# Mutations at the interface of a nanobody and an Erwinia tracheiphila phage protein

Target, a phage protein from Erwinia tracheiphila: MPAKLLMKEILQVTPDSKAELVIWEVDPAVKTSNHKYKYRLAYIVSNTCVVRYDNEAGKGDHKHIGDTEVKTIFTTVQQLLKDFWTDVKIFQR

Starting nanobody (VHH): QVQLQESGGGLVQAGESLRLSCAASGGTSSILVMGWFRQAPGKEREFVASIMPGIGYTYAMDFVKGRFTISRDNSKNTLYLQMNSLKPEDTAVYYCAAAKKAIGYKKAENYDYWGQGTQVTVSS

Modelled complex:
């Protein structure tokens, strides 16, 4: 199964925080997500991951906000990124 | 196909400001990075600044940091480059570009779509 790297970036958000973004296009599709993308988006404040979106470990599309895990709905990569960043901005308030 | 059209170039004096615009049309939902490049006569195309449309994250090279600001109006699919404190060495053709991948976006070879360019000339 060849995987194509679509995004791999570390973004400095504030002096004390960063976002780590990795997105792969995979074939065949991720079994538990019914789409062709595998991803891990993490917002890290002072070495603690406080927002994470991923579809790894057989759990399908989901996010973690602090200690809370919530299922998510995937539509597009752009919408995934927008949803992630919305939570990042909410957390910064 | 994504189409990009730059505007706003011209002749200005050193120290003045200029704002470039880049109108995007077509299938823009697949775009993960947009950027500005510039090319002075006899030089290779040089990365200036980028923005990730979905999140609004921006990056600018050190040689323009503090002077140039990249921004985007999502409702109009328009990318901007605000250029302040212009210097004669900023003289170049400025190109708008867009990429479907956010990998190596400081390199022109990784951009899929390009505008035709707009000339910026800064006189002393």
């Amino acid at each position: 199964m060849p995987a194509k790297l679509l995004m791999k970036e570390i973004l400095q958000v504030t002096p004390d925080s960063k976002a780590e973004l990795v997105i792969w296009e995979v074939d065949p599709a991720v079994k538990t997500s019914n789409h062709k993308y595998k991803y891990r988006l993490a917002y890290i404040v002072s070495n603690t991951c406080v927002v994470r979106y991923d579809n790894e470990a057989g759990k399908g599309d989901h996010k973690h906000i602090g200690d809370t895990e919530v299922k998510t709905i995937f539509t597009t990569v752009q919408q995934l990124l927008k949803d992630f960043w919305t939570d990042v901005k909410i957390f910064q308030r | 196909q994504v189409q990009l059209q730059e505007s706003g170039g011209g002749l200005v004096q050193a120290g003045e400001s200029l704002r470039l615009s880049c109108a995007a049309s077509g299938g823009t939902s697949s775009i993960l990075v947009m950027g500005w490049f510039r090319q002075a006569p006899g030089k290779e195309r040089e990365f200036v600044a980028s923005i990730m449309p979905g999140i609004g994250y921006t990056y600018a090279m050190d040689f323009v940091k503090g002077r140039f600001t990249i921004s985007r109006d999502n409702s109009k699919n328009t990318l901007y480059l605000q250029m302040n404190s212009l210097k004669p060495e900023d003289t170049a053709v400025y190109y708008c570009a867009a990429a479907k991948k956010a990998i190596g976006y400081k390199k022109a070879e990784n951009y899929d779509y390009w505008g035709q360019g707009t000339q910026v000339t800064v006189s002393s």

The site has strand and helical parts. In the starting design, the binder's CDR3 loop lies along target strand residues Leu5, Leu6, Met7 and Glu9. CDR2 reaches from Glu9 and Leu11 to the helical Leu81 and Trp85, while CDR1 contacts Leu6, Met7 and Val77 and hydrogen-bonds to Gln78.

All structures and effects on binding are computed, and none has been checked by experiment. Numbering is sequential along each chain and follows no antibody scheme. Every trial mutates the baseline, the best binder design so far, and is compared with it.

## Trial 1: Tyr57 to His

Tyr57 in CDR2 rests against target Leu11. With His in its place, the design ranks better and becomes the baseline. The smaller ring keeps the Leu11 contact, while binder Ser29 loses its backbone hydrogen bond to target Gln78. These contacts do not explain the gain.

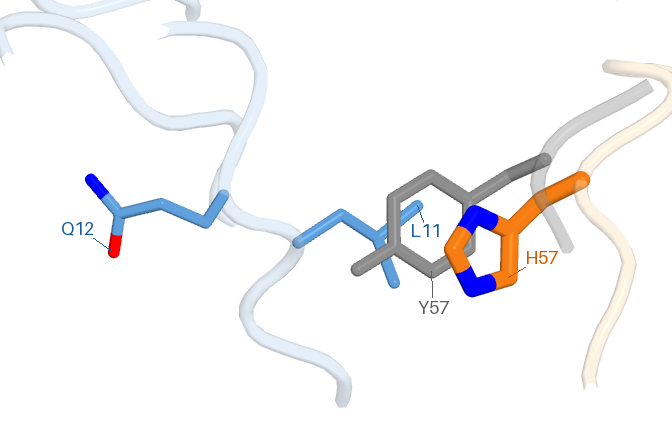
Tyr57 to His beside target Leu11 and Gln12, with the old side chain in gray, the new one in orange and target residues in blue. These views use one predicted model apiece and draw its polar contacts as dashes; the text follows the consensus of the predictions, so the two can differ.

## Trial 2: Gly54 to Arg

Gly54 in CDR2, which grazes target Gln78, Leu81 and Lys82, becomes Arg. Predicted affinity decreases sharply, and the binder can no longer be placed reliably. A long, positive side chain may crowd the helix and be repelled by Lys82.

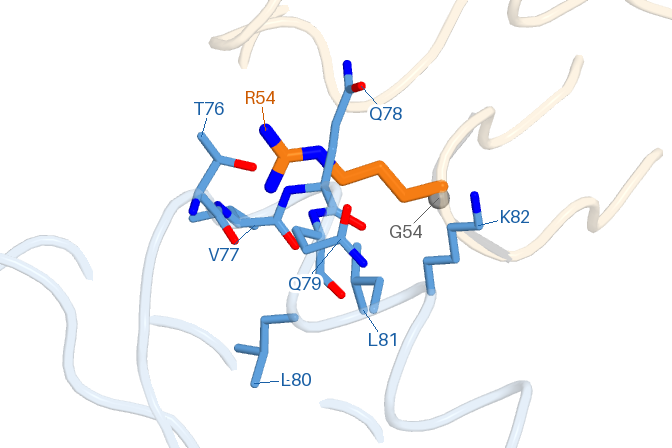
Gly54 to Arg, overlaid on the baseline pose, with target residues Thr76 through Lys82.

## Trial 3: Ser29 to Val

Val replaces Ser29, a CDR1 residue in marginal contact with target Thr76 and Gln78. The variant ranks far worse and has no dependable binding geometry. Val branches at its beta carbon, next to the backbone, and may restrict the shape of the loop.

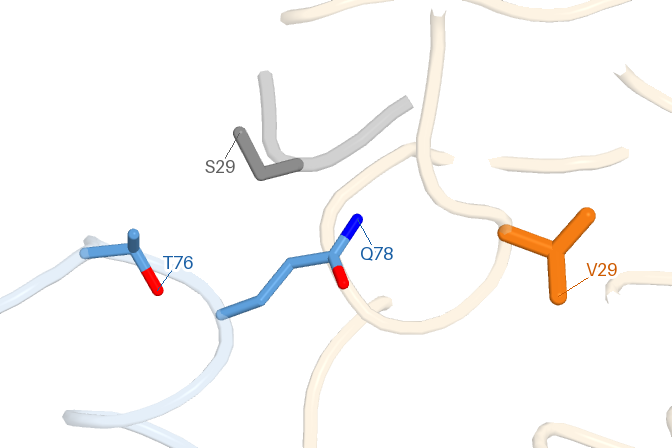
Ser29 to Val, overlaid on the baseline pose, with target Thr76 and Gln78.

## Trial 4: Pro53 to Arg

Pro53 in CDR2 only brushes target Gln78. Its mutation to Arg is predicted to be severely damaging, leaving the binder's position uncertain. Because Pro makes so little contact, its likely role is to hold CDR2 in shape.

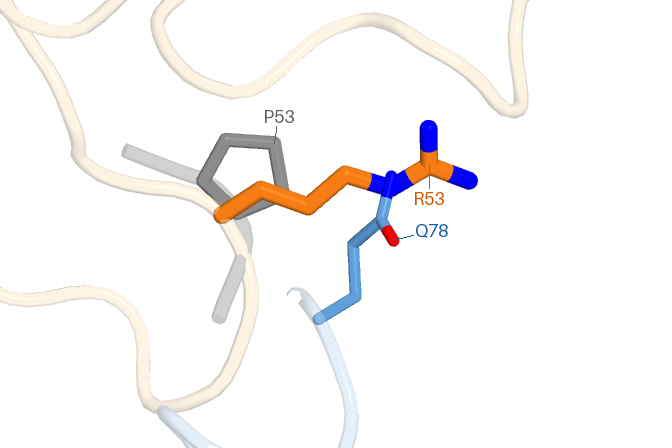
Pro53 to Arg beside target Gln78.

## Trial 5: Ser29 to Trp

Ser29, at the fringe of target Thr76 and Gln78, becomes Trp. The mutation is predicted to be tolerated without benefit, so Ser stays. Trp makes the same faint contacts, which suggests that size alone does not account for the Val result.

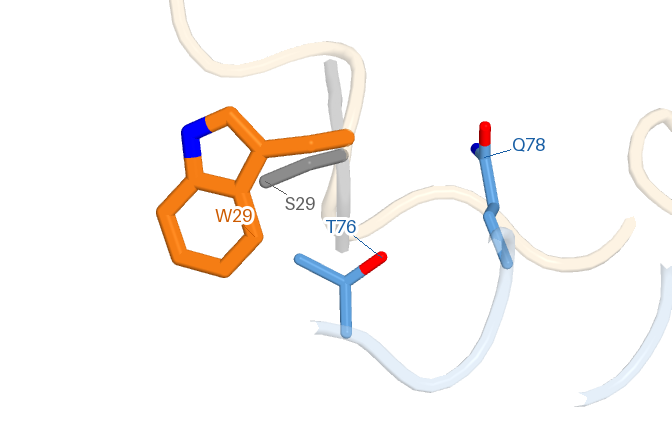
Ser29 to Trp with target Thr76 and Gln78.

## Trial 6: His57 to Tyr and Tyr105 to Met

His57, against target Leu11, returns to Tyr, while Tyr105 in CDR3, against target Glu9, becomes Met. The pair comes out ahead in the prediction, and both mutations are carried forward.

Tyr57 now contacts target Leu11, Gln12 and Trp85 and hydrogen-bonds to the Gln12 backbone. Met105 stays against Glu9 and adds a backbone hydrogen bond to it. Binder Ala102 gains a backbone pairing with target Lys8, and binder Met52 shifts from Glu9 toward Met7 and Leu11. In CDR1, Thr28 loses its bond to target Gln78, and Leu32 its contact with Val77.

This design differs from the lower-ranked start only at position 105, which points to Met as the useful change. Its flexible chain may let CDR3 settle closer to the strand.

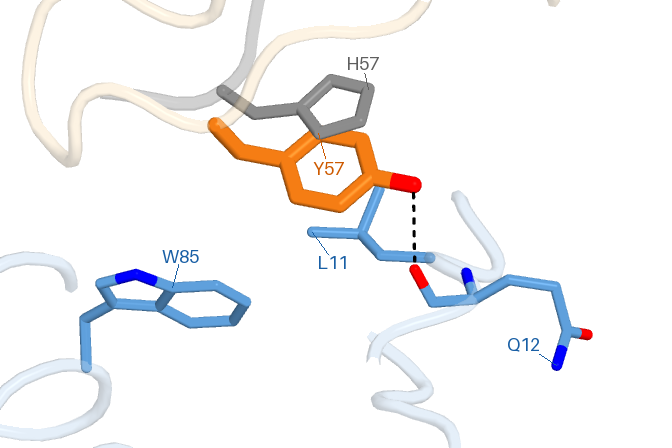
His57 to Tyr with target Leu11, Gln12 and Trp85.

## Trial 7: Leu32 to Ile

Leu32 in CDR1 sits against target Leu6. Exchanging it for Ile is predicted to weaken binding greatly, and no reliable complex emerges. The two residues are equal in size and similarly hydrophobic, so the position probably depends on the shape of Leu.

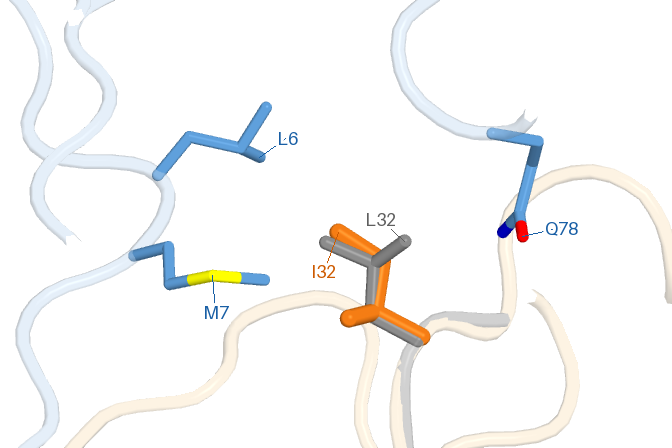
Leu32 to Ile with target Leu6, Met7 and Gln78.

## Trial 8: Ser29 to Ile

Ser29, which now skims only target Gln78, is changed to Ile. The design comes out far behind in the prediction, with its placement unresolved. Ile shares beta branching with Val but not with the tolerated Trp, supporting the idea that bulk beside the backbone distorts CDR1.

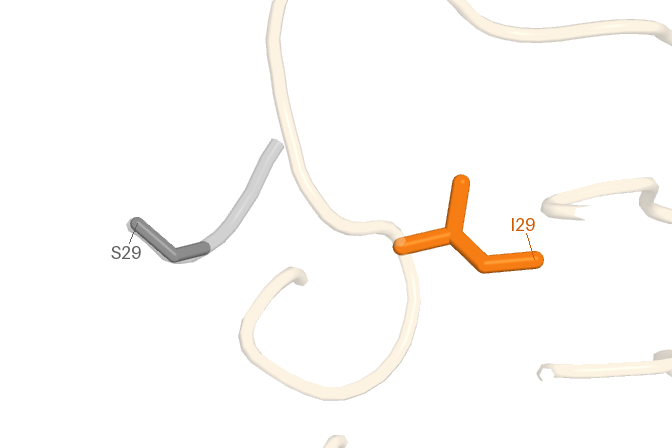
Ser29 to Ile, overlaid on the baseline pose, with no target residue near enough to draw.

## Trial 9: Ala102 to Gly

Ala102 in CDR3 contacts target Met7 and forms backbone-to-backbone hydrogen bonds with Leu6 and Lys8. With Gly here, the design ranks about the same, and Ala is retained. The Met7 contact disappears but the bonds persist, suggesting that the backbone does most of the work.

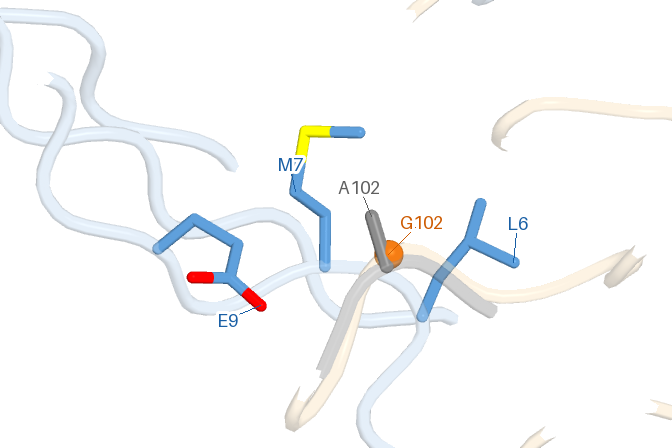
Ala102 to Gly with target Leu6, Met7 and Glu9.

## Trial 10: Tyr57 to Leu

Leu replaces Tyr57, which lies against target Leu11, Gln12 and Trp85 and bonds to the Gln12 backbone. Predicted affinity decreases steeply. Leu still reaches Leu11 and Trp85 but loses Gln12 entirely, while binder Leu32 gains target Met7. His also lacks the Gln12 bond yet ranks well in trial 1, so the missing aromatic ring may be the larger problem.

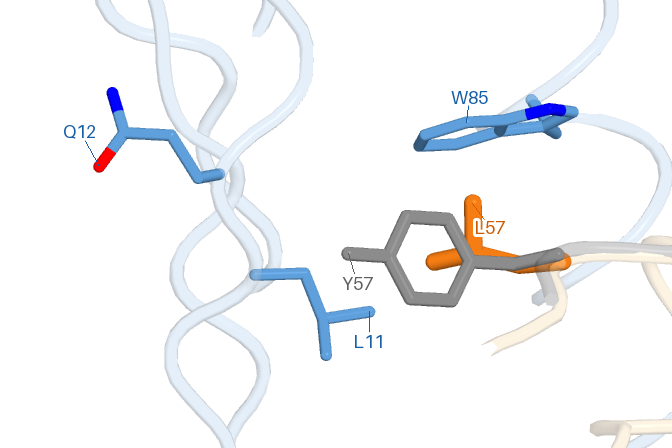
Tyr57 to Leu with target Leu11, Gln12 and Trp85.

## Trial 11: Gly104 to Asn

Gly104 in CDR3, whose backbone hydrogen-bonds to target Glu9, becomes Asn. Predicted affinity is essentially unchanged, and the baseline stands. The bond survives, and binder Leu32 picks up target Met7. An interaction made through the backbone plausibly gains little from an added side chain.

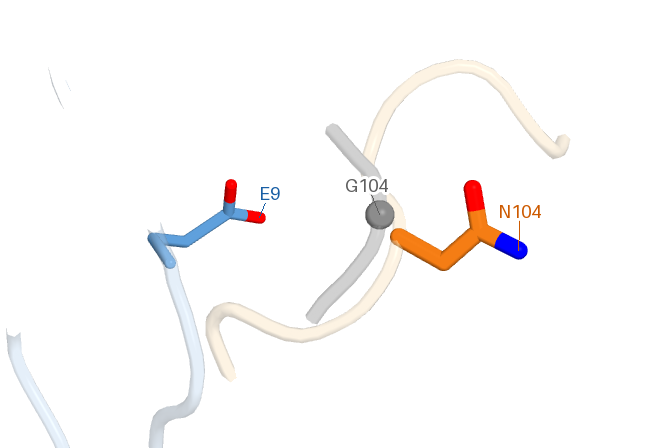
Gly104 to Asn beside target Glu9.

## Trial 12: Leu32 to Gln

Gln takes the place of Leu32, next to target Leu6. The variant ranks far worse, and its contacts cannot be assigned with confidence. A polar amide is probably a poor partner for Leu6. Together with the Ile result, this suggests that both shape and hydrophobicity matter here.

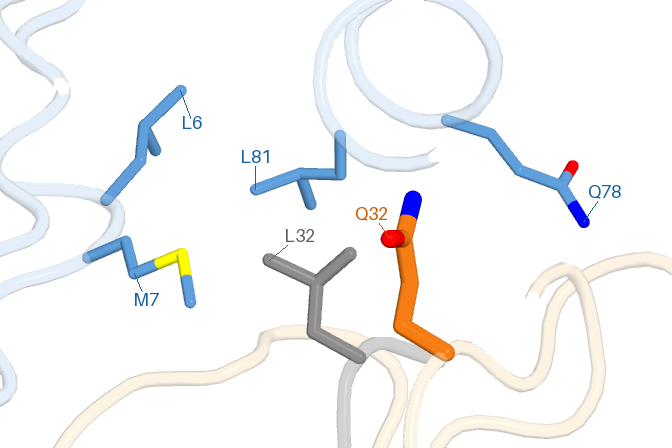
Leu32 to Gln with target Leu6, Met7, Gln78 and Leu81.

## Trial 13: Ser29 to Asn and Gly104 to Asn

Ser29 lightly touches target Gln78, and the Gly104 backbone bonds to target Glu9. Changing both to Asn leaves the design level in the prediction, and neither mutation is kept. Both interactions remain as before. Asn, like Trp, lacks a beta branch, which fits the pattern at position 29.

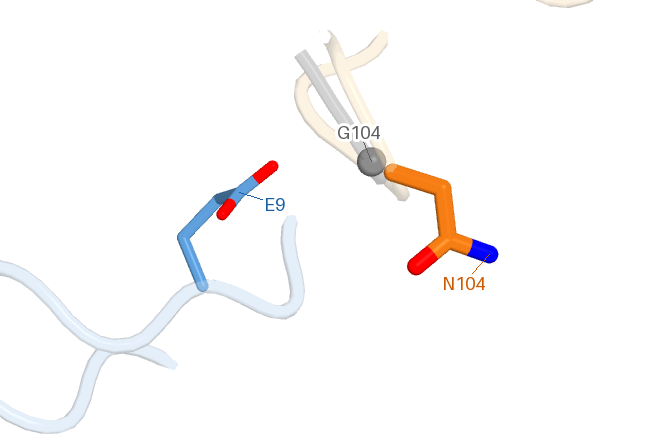
Gly104 to Asn with target Glu9.

## Trial 14: Ile55 to Met

Ile55 in CDR2 lies on target Leu81 and Trp85. Met is predicted to be tolerated but offers no advantage, so Ile remains. Met keeps both contacts, extends to target Leu11 and Leu21, and makes a backbone hydrogen bond to Trp85. Binder Gly54 also bonds to target Gln78, and binder Leu32 reaches Met7. The cost of ordering a flexible side chain may offset these additions.

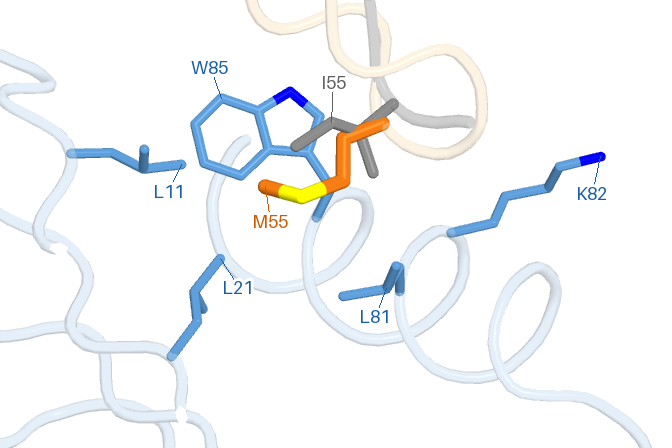
Ile55 to Met with target Leu11, Leu21, Leu81, Lys82 and Trp85.

## Trial 15: Gly54 to Val

Gly54, in slight contact with target Gln78 and Lys82, becomes Val. The mutation is predicted to strengthen binding and joins the baseline. Val sits firmly against both residues. A compact, uncharged group probably fills the gap beside the nonpolar portions of their side chains, where Arg may be too long or too positive.

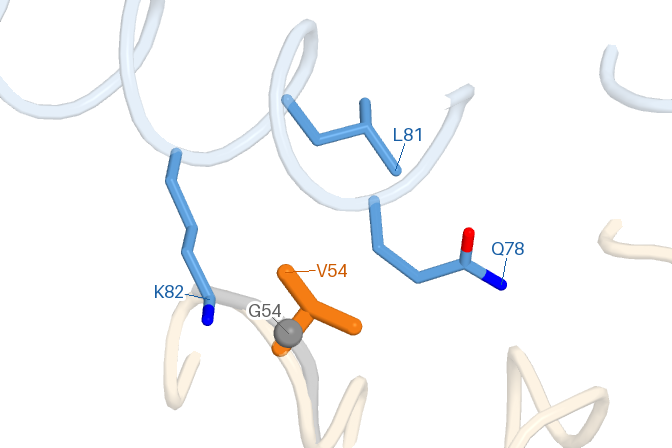
Gly54 to Val with target Gln78, Leu81 and Lys82.

## Trial 16: Val33 to Ile

Val33 in CDR1 has no consistent contact with the target. The Ile variant ranks alongside the baseline and is not adopted. Ile just reaches target Glu9, which also gains a contact with binder Ala102 and a backbone bond from Ile103. Binder Leu32 gains Met7, but Ser29 loses a re-formed bond to Gln78 and Ile103 leaves Leu6. The gains and losses may cancel.

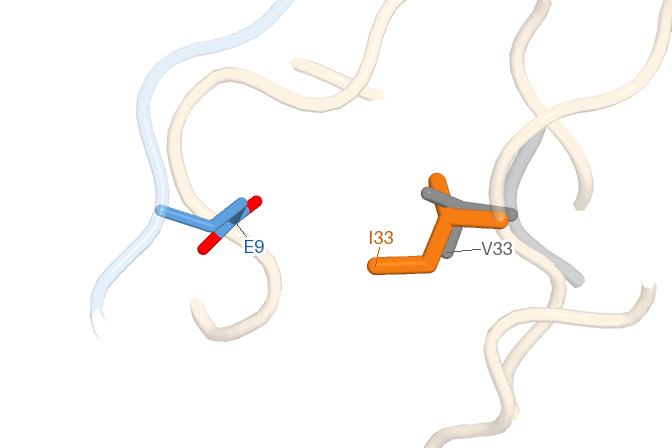
Val33 to Ile beside target Glu9.

## Trial 17: Val54 to His and Ala102 to Phe

Val54, against target Gln78 and Lys82, becomes His, while Ala102, paired with target Leu6 and Lys8 and touching Met7, becomes Phe. The combination ranks worse. His keeps only Gln78, whereas Phe preserves the Ala interactions and adds target Glu9 and Leu11. Binder Ile55 loses its bond to Trp85, and target Met7 trades contact with binder Ile103 for Leu32. Either larger ring could displace neighboring residues, and their effects cannot be separated.

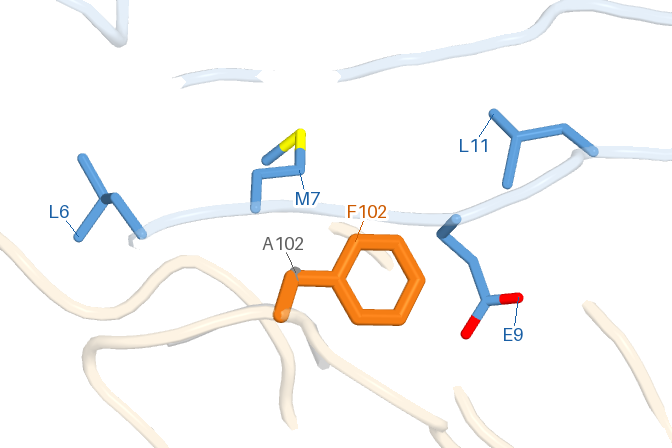
Ala102 to Phe with target Leu6, Met7, Glu9 and Leu11.

## Trial 18: Tyr57 to Arg

Tyr57, which contacts target Leu11, Gln12 and Trp85, is mutated to Arg. The change is predicted to be highly damaging. Arg keeps Leu11, Trp85 and the hydrogen bond to the Gln12 backbone, but no longer lies against Gln12. Although binder Val54 gains target Leu81, backbone bonds vanish from Ile55 to Trp85 and from Gly104 and Met105 to Glu9. The Gln12 bond thus appears insufficient without an aromatic ring.

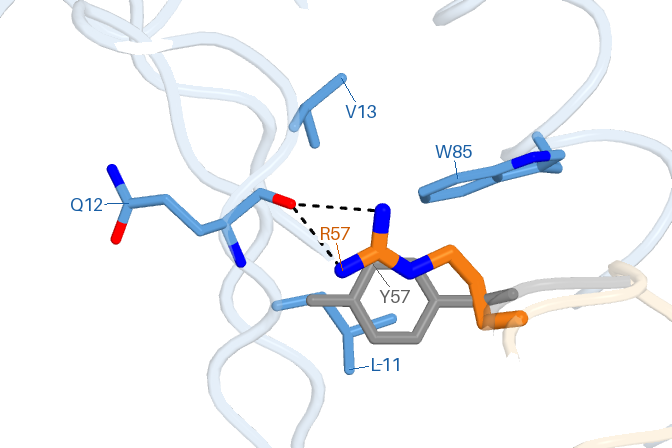
Tyr57 to Arg with target Leu11, Gln12, Val13 and Trp85.

## Trial 19: Ile55 to Thr and Ile103 to Tyr

Thr replaces Ile55, which contacts target Leu81 and Trp85, and Tyr replaces Ile103 in CDR3, which covers target Leu5, Leu6 and Met7. The pair comes out behind in the prediction. Thr holds its contact and backbone bond with Trp85 but loses Leu81, and Tyr exchanges Met7 for Lys8. Binder Met105 loses its bond to Glu9, while binder Leu32 and Val54 gain Gln78 and Leu81, respectively. Poorer hydrophobic contact at either mutated position could be responsible.

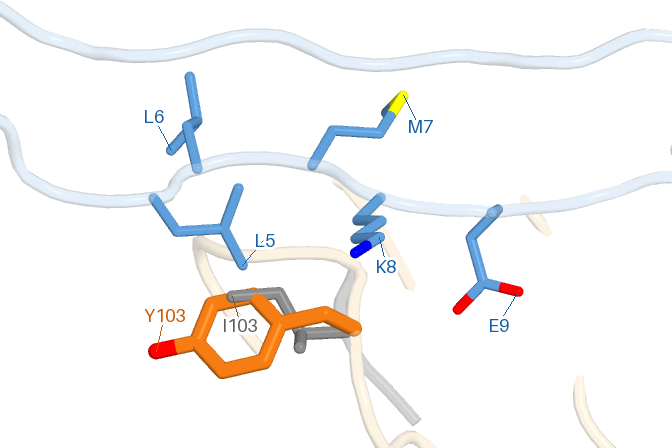
Ile103 to Tyr with target residues Leu5 through Glu9.

## Final design: Gly54 to Val and Tyr105 to Met

The best design overall, from trial 15: QVQLQESGGGLVQAGESLRLSCAASGGTSSILVMGWFRQAPGKEREFVASIMPVIGYTYAMDFVKGRFTISRDNSKNTLYLQMNSLKPEDTAVYYCAAAKKAIGMKKAENYDYWGQGTQVTVSS

It ranks far better than the start, and its interface is predicted with confidence. Position 57 is Tyr, as it is in the starting sequence.

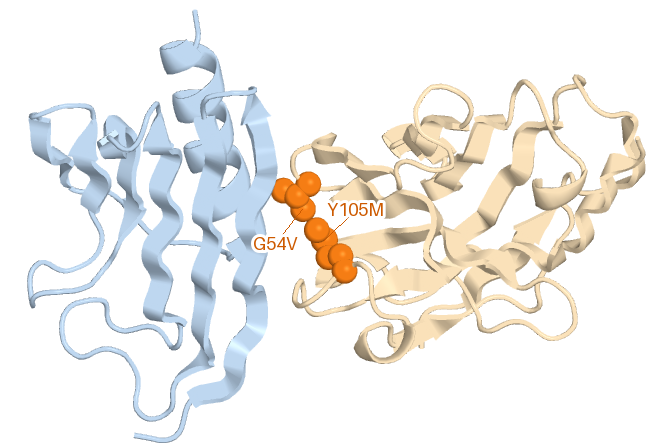
The final complex, with the target in pale blue, the binder in pale orange and the changed side chains, Val54 and Met105, as orange spheres.

## What this target wants from a binder

Along the target strand, the predictions favor a CDR3 that binds through its backbone, with position 102 paired to Leu6 and Lys8 and positions 104 and 105 bonded to Glu9. Ala or Gly suits 102, Gly or Asn suits 104, and Met is preferred to Tyr at 105. Binder Ile103 adds hydrophobic cover for target Leu5, Leu6 and Met7.

Between strand and helix, they favor a compact nonpolar residue at binder position 54 against Gln78 and Lys82, Ile or Met at 55 against Leu81 and Trp85, and an aromatic ring at 57 beside Leu11. Binder Leu32 and Pro53 are best retained.

The predictions argue against Val or Ile at 29, Ile or Gln at 32, Leu at 57, and Arg at 53, 54 or 57. His54 with Phe102, and Thr55 with Tyr103, are disfavored as pairs, with individual effects unknown. Extra contacts alone do not reliably raise predicted affinity.